# Side-chain replacements in a minibinder against a Bacteroides DUF985 protein

The surface covered by the binder ran from arginine-bearing strands, across loops presenting a proline and a cluster of phenylalanines, to the acidic start of a helix. It belonged to a DUF985 domain-containing protein from Bacteroides, and the binder was a helical design of 77 residues. All structures and binding outcomes here came from computation, and none was measured.

Target sequence: MKAADWIEHLNLRRHPEGGYYREIFRTGKMVDGNKPAMTSIYYLLENNEISAFHRLSSPEVWYYHAGYPLMLYVIHPDGRLVTHLMNTDISGEQQVAIEPGCWFAAELPSHFGYALVSCAVAPAFTFDNFELGTFDELSKLFPEHEEVLRRLCQ

Starting binder: GEELEAFEEENPEWARDIRSDIGAAVFLILISLKMIKKESDEEKKERYRRKLEEGIEDLAERLEELAERFREWRESR

Predicted structure:
Amino acid sequence: MKAADWIEHLNLRRHPEGGYYREIFRTGKMVDGNKPAMTSIYYLLENNEISAFHRLSSPEVWYYHAGYPLMLYVIHPDGRLVTHLMNTDISGEQQVAIEPGCWFAAELPSHFGYALVSCAVAPAFTFDNFELGTFDELSKLFPEHEEVLRRLCQ
Amino acid sequence: GEELEAFEEENPEWARDIRSDIGAAVFLILISLKMIKKESDEEKKERYRRKLEEGIEDLAERLEELAERFREWRESR
Repeated sequence: MKAADWIEHLNLRRHPEGGYYREIFRTGKMVDGNKPAMTSIYYLLENNEISAFHRLSSPEVWYYHAGYPLMLYVIHPDGRLVTHLMNTDISGEQQVAIEPGCWFAAELPSHFGYALVSCAVAPAFTFDNFELGTFDELSKLFPEHEEVLRRLCQ
Repeated sequence: GEELEAFEEENPEWARDIRSDIGAAVFLILISLKMIKKESDEEKKERYRRKLEEGIEDLAERLEELAERFREWRESR
């Protein structure tokens, strides 16, 4: 199974920030003054593509489906960095919950192949609740993580 | 309106995809504007200006696609 097979099968679309995605669920139920209670997407990264460090005010859960190992990096507000190796094997994790307020990023450690996941957010975020990190900003907050920040910030 | 809702109900998967694509274009525009203001590095600012232009072009294309397909649907009825 190749990345192109998944892209065609799931009708994945190019993500403006990198990779491929498709929203497959958005509930009609609203919370918090007009936010959908939940959204879910498929997300595929390949080769050197990254999900750069960003932060949400809603929790997000990642579900691993197929491909090569994916590394998820989570920096907590207190500066603690936690990594999650995601794969189909018991050597890694198949489901990871990211709590609101954490900065997180993802890449393929192999830098080749692909990883297919689902990402669910509840409640759905608004633009005001999303923050894309910069290296300058995050390296001042978390100087101990400069190497990972330099690699995974836009 | 009521006619647009009927179009969407008859084409539910396509309607979801086009709404998502429009949303992504709008999101790219808004993030790019925020990052142009936030970044101090002129090279990085210029990259976000290009992303802003791409988002605007993509939004325009998606809106034209929606209008054209809606017109074709109306003409087929």

Binder helix 2 supplied most of the starting interface. Its acidic residues faced target R13 and R22, its hydrophobic middle lay against target P16 and the phenylalanines, and its K38 reached target E137. Each step was made on the template, meaning the best design up to that point, and judged against it.

## Step 1: F27I

The binder was changed by F27I, and predicted binding was impaired. The phenylalanine had rested against target F125, F127 and F130, whereas isoleucine reached only F125. Further along, binder M35 left target L132. The aromatic cluster probably suited a broad ring better than a short, branched side chain.

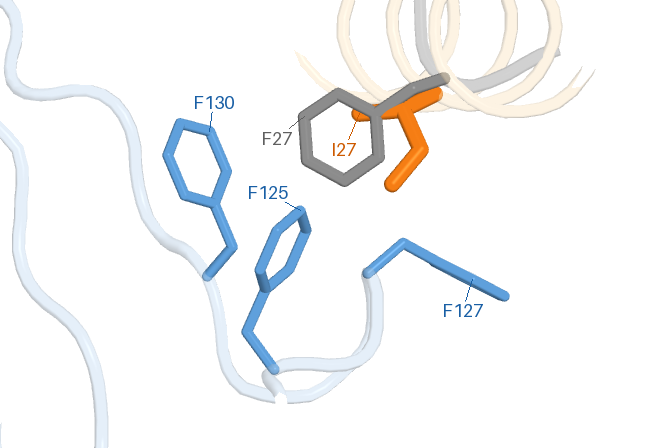
F27I beside target F125, F127 and F130, with the old side chain gray, the new one orange and target residues blue. Each close-up shows one of several predicted models, with close polar atoms joined by dashes; the description keeps to bonds found in a majority of the models.

## Step 2: R47Y

With R47Y, recognition of the target was predicted to improve. The arginine, on helix 3, had no consistent partner, while tyrosine hydrogen-bonded to Q154 at the end of the target chain. A rigid ring may have positioned a polar group more reliably than a flexible chain could. R47Y entered the template.

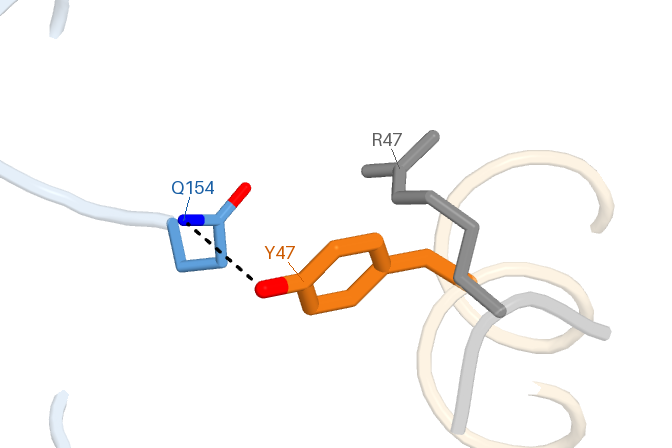
R47Y with target Q154.

## Step 3: D17E+K44S

Given D17E+K44S, the binder was expected to bind worse. Binder D17 had formed salt bridges with target R13 and R22, which the longer glutamate exchanged for a hydrogen bond to target N11. Serine 44 bonded to the backbone of target Q154, a residue the lysine had only brushed, but binder Y47 lost its own bond there. Either replacement could have been responsible, and neither was kept.

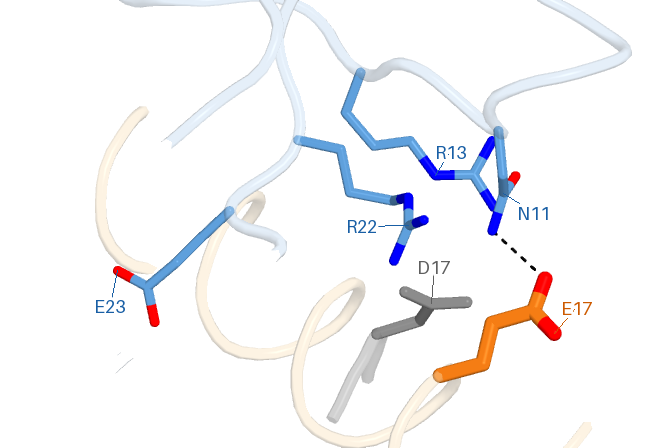
D17E among target N11, R13, R22 and E23.

## Step 4: K51L

Once K51L was made, the template was outperformed in modelled binding. The lysine on helix 3 had hydrogen-bonded to the backbone of target P16; leucine instead lay against target R14. Binder F27 gained target H15 and P16, and binder L28 gained target R14, although binder D17 lost its salt bridge to target R13. Broader nonpolar packing apparently outweighed the polar losses, and K51L was carried forward.

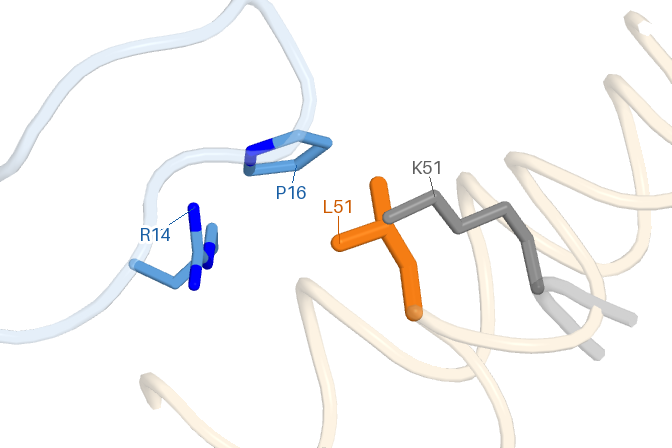
K51L next to target R14 and P16.

## Step 5: F27G+L28I

For the binder carrying F27G+L28I, computed association was strongly disfavored relative to the template. Glycine merely grazed target F127, where the ring had spanned H15, P16 and the phenylalanine cluster. Isoleucine 28 retained target P16 but lost R14. Removing the ring and putting glycine in a helix seemed the likelier cause, though the replacements were not separated.

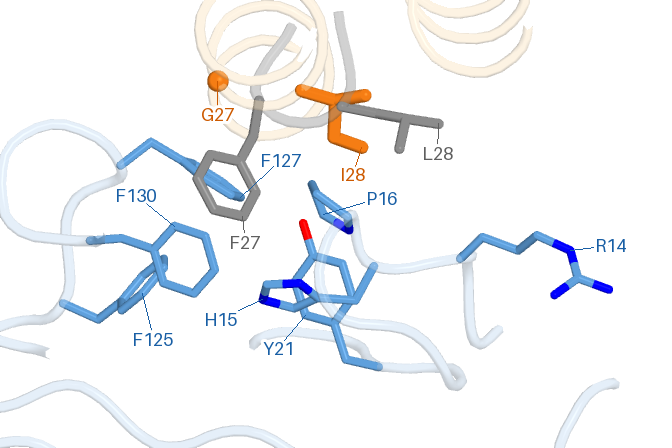
F27G+L28I with target R14, H15, P16, Y21, F125, F127 and F130.

## Step 6: D17P+A24I

The prediction for D17P+A24I was greatly weakened binding. Proline gave up the salt bridge to target R22. Isoleucine 24 pressed against target R13, Y21 and R22, where alanine had made only light contact, and binder L28 came away from target R14. Proline lacks a backbone amide hydrogen and may have distorted helix 2, or the isoleucine may have crowded the interface.

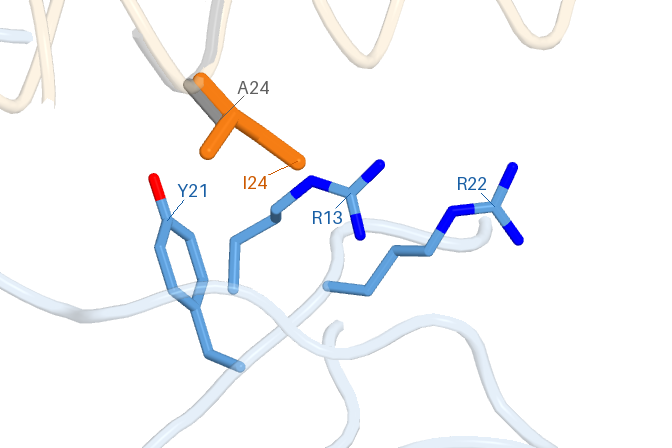
A24I facing target R13, Y21 and R22.

## Step 7: I31L

The replacement I31L brought an impairment in predicted binding. Both side chains met target F127 and F130, but leucine traded target P16 for L132. Binder F27, L28 and Y48 also lost their respective contacts with target H15, R14 and Q154. Since these side chains are isomers, shape presumably mattered more than hydrophobicity.

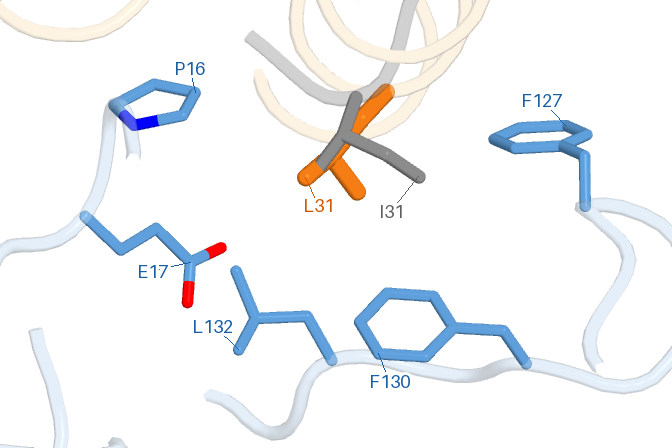
I31L among target P16, F127, F130 and L132.

## Step 8: L28V+M35E

With L28V+M35E, modelled recognition deteriorated sharply. Binder L28 had covered target R14 and P16, and binder M35 had leaned on target L132. The variant could not be placed reliably, so there were no new contacts to interpret. Shortening one hydrophobic side chain and putting a charge opposite a leucine were both plausible liabilities.

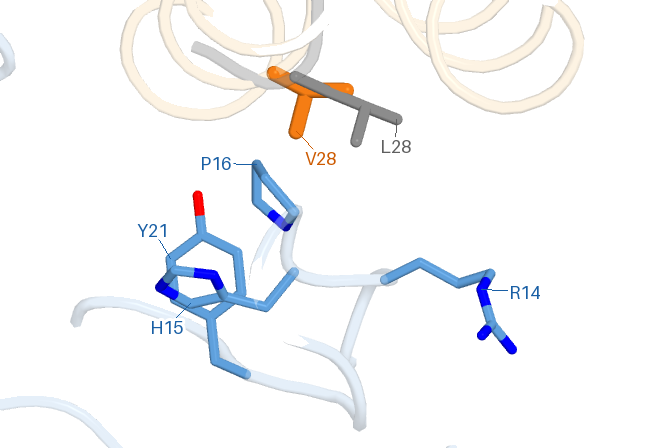
L28V with target R14, H15, P16 and Y21.

## Step 9: L28V+K44R

Carrying L28V+K44R, the binder was predicted to bind worse. Valine still touched target P16 but fell short of R14, while arginine 44 reproduced the lysine's packing and backbone hydrogen bond at target Q154. A new salt bridge from binder D58 to target R13 did not compensate. The contacts pointed toward the shorter side chain at 28, without isolating it.

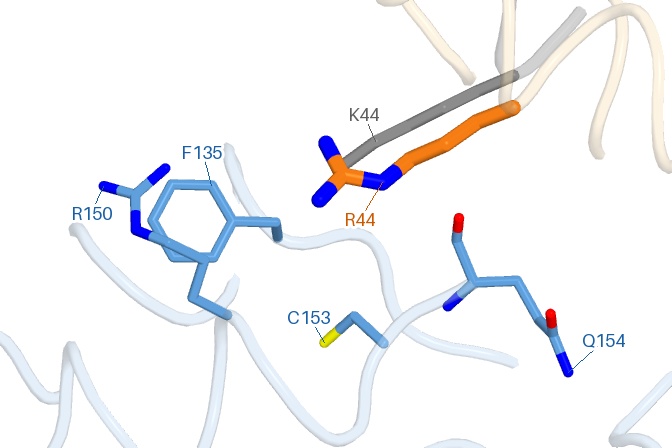
K44R near target F135, R150, C153 and Q154.

## Step 10: S20A+Y47R

Against S20A+Y47R, the template remained the better predicted binder. Position 20 only skimmed target E23 as either serine or alanine. Arginine 47 now packed and hydrogen-bonded at target Q154, as tyrosine had, yet binder Y48 lost that residue and binder L28 lost target R14. A hydrogen bond from position 47 seemed insufficient to preserve the surrounding fit.

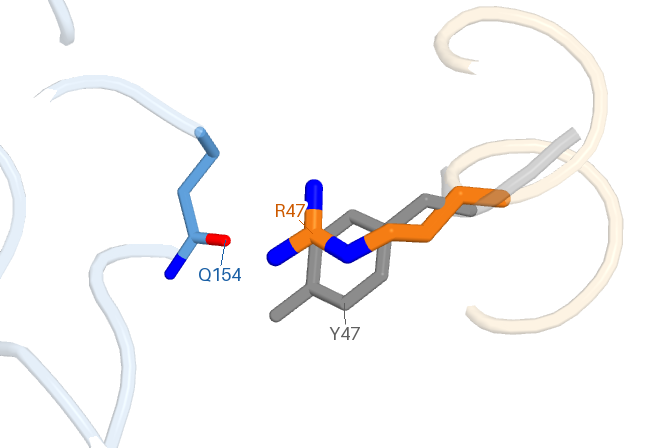
Y47R beside target Q154.

## Step 11: Y47L

For the Y47L variant, modelled association was less favorable than for the template. Leucine stayed against target Q154 but had no side-chain group with which to hydrogen-bond. Binder D58 gained a salt bridge to target R13 without making up the difference. Nonpolar bulk alone appeared a poor substitute for tyrosine.

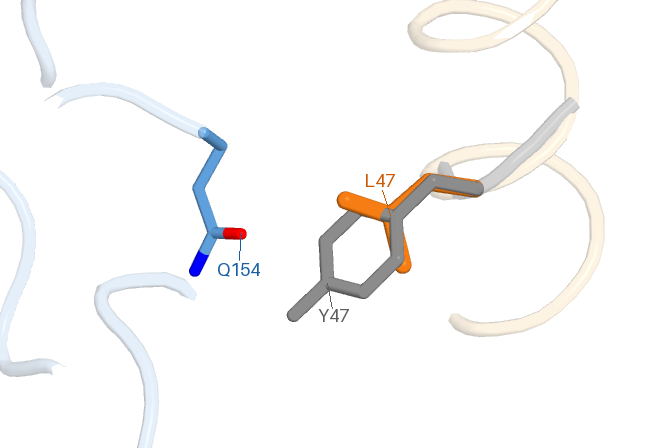
Y47L with target Q154.

## Step 12: S20A+R62D

The prediction for S20A+R62D was improved binding. Binder R62 had put a positive charge near target R13, and aspartate turned that encounter into a salt bridge. Binder D21 also gained a hydrogen bond to target N11, packing against R13 and a salt bridge with R22. Alanine 20 made only glancing contact with target R22 and E23. Charge reversal was the more obvious explanation, although helix-favoring alanine may have contributed. Both replacements joined the template.

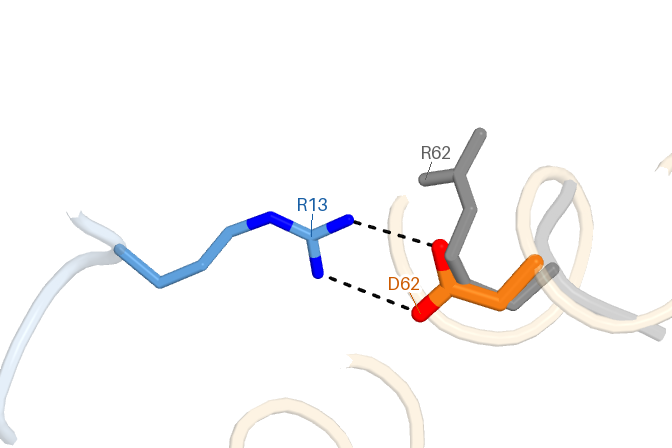
R62D opposite target R13.

## Step 13: Y47K

The binder was changed by Y47K, and computed binding suffered. Lysine scarcely reached target Q154, giving up both the packing and the hydrogen bond. Taken with the arginine and leucine variants, this suggested that the site preferred a flat ring combined with a polar tip.

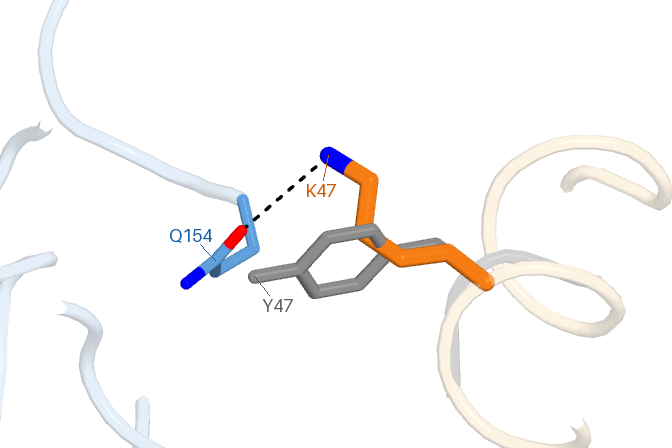
Y47K near target Q154.

## Step 14: I31T

With I31T, predicted recognition continued essentially unaltered. Threonine held on to target P16 but lost F127 and F130, a loss that might have been expected to cost more. Unlike leucine, both threonine and isoleucine branch at the beta carbon and both touched P16, so that geometry may have been what counted. The template kept I31.

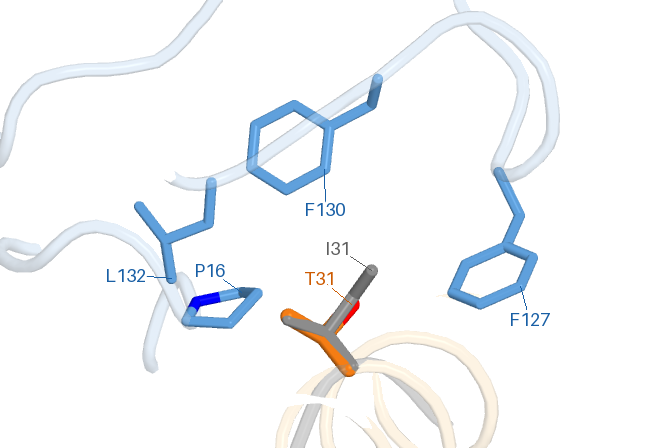
I31T among target P16, F127, F130 and L132.

## Step 15: D58N

Given D58N, the binder was expected to bind about equally well. Aspartate and asparagine each lay at the fringe of target R13, so the charge probably contributed little in this template. D58 was retained.

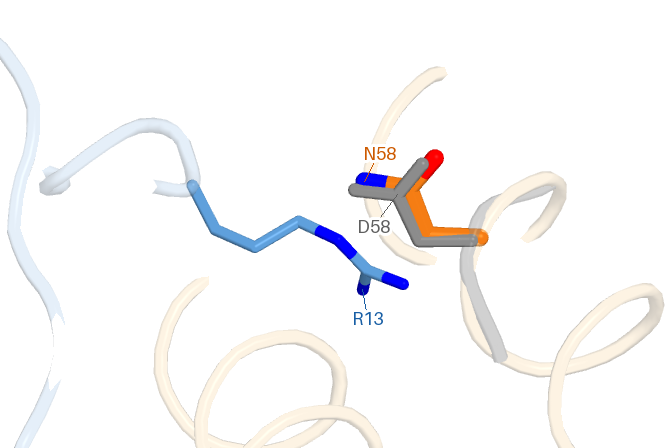
D58N beside target R13.

## Step 16: E2K+E39L

Against E2K+E39L, the template was by far the better predicted binder. Binder E2, on helix 1, had no stable contact with the target, and E39, in the binder's loop, had rested on target T134. No trustworthy arrangement of the complex emerged for the variant. The small contact at stake did not explain so large a loss.

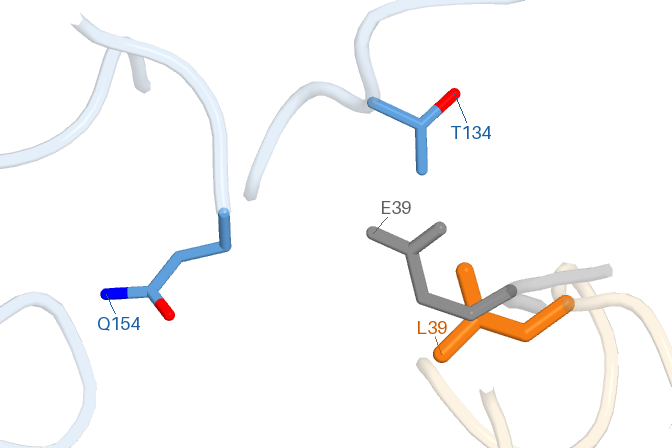
E39L with target T134 and Q154.

## Step 17: K38Q+E54W

For the binder carrying K38Q+E54W, computed association was heavily disfavored. Binder K38 had hydrogen-bonded to the backbone of target L132, lain along T134 and paired with E137; glutamine sustained none of this. Tryptophan 54 still packed against target R14 but forfeited the glutamate's salt bridge. Binder L28, K44 and Y48 lost contacts too. Removing complementary charges from separate parts of the interface probably loosened it, though the share of each was unknown.

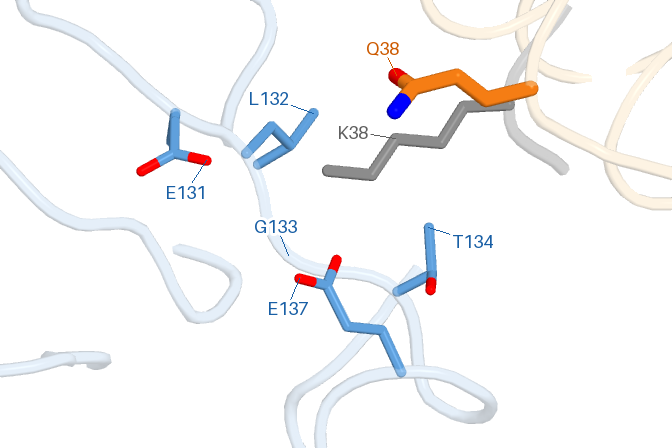
K38Q alongside target E131, L132, G133, T134 and E137.

## Step 18: K34W+D58W

The prediction for K34W+D58W was much weaker binding. The original side chains had lightly touched target F127 and R13, respectively. The binder now sat differently, with W34 against target A97 and E99, and W58 against target T27, K29 and A37. The bulky rings may not have fitted at the margins of the original site.

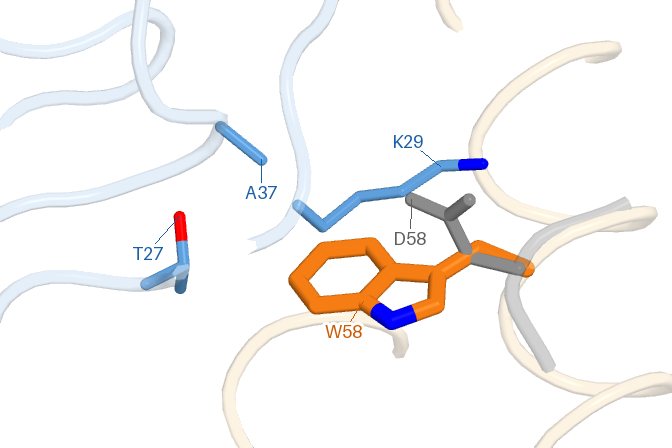
D58W with target T27, K29 and A37, the old binder superimposed on the new pose.

## The design carrying S20A+R47Y+K51L+R62D

The best design was the template established in step 12. It was predicted to bind far better than the starting binder, and its interface was modelled with confidence.

Final binder: GEELEAFEEENPEWARDIRADIGAAVFLILISLKMIKKESDEEKKEYYRRLLEEGIEDLAEDLEELAERFREWRESR

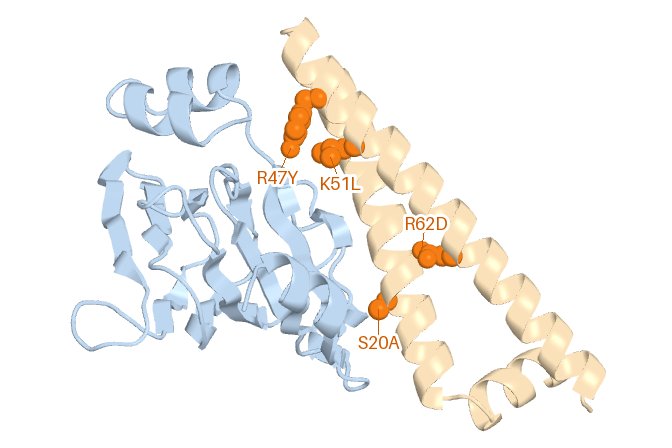
The whole final complex, with the target pale blue, the binder pale orange and side chains that differ from the start as orange spheres.

## What this target wants from a binder

The predictions favored a closely fitted hydrophobic center on binder helix 2: an aromatic ring at 27 for the target's phenylalanine cluster, leucine at 28 to span target R14 and P16, and a beta-branched residue at 31. On helix 3 they favored leucine at 51 against target R14 and tyrosine at 47 against target Q154. The preferences at 27, 31, 47 and 51 rested on single replacements and were the clearest.

Around that center, the favored designs matched the target's charges, with binder D17, D21, E54 and D62 facing target R13, R14 and R22, and binder K38 facing target E137. That pattern was inferred from contacts and paired replacements, so it was less certain for any one position.

The predictions argued against giving up the ring at binder position 27 or 47, and against leucine at 31. With the same caution about pairs, they also discouraged glycine or proline within helix 2, a charge at 35, a positive side chain near target R13, the removal of established salt bridges, and tryptophans at the edges of the interface.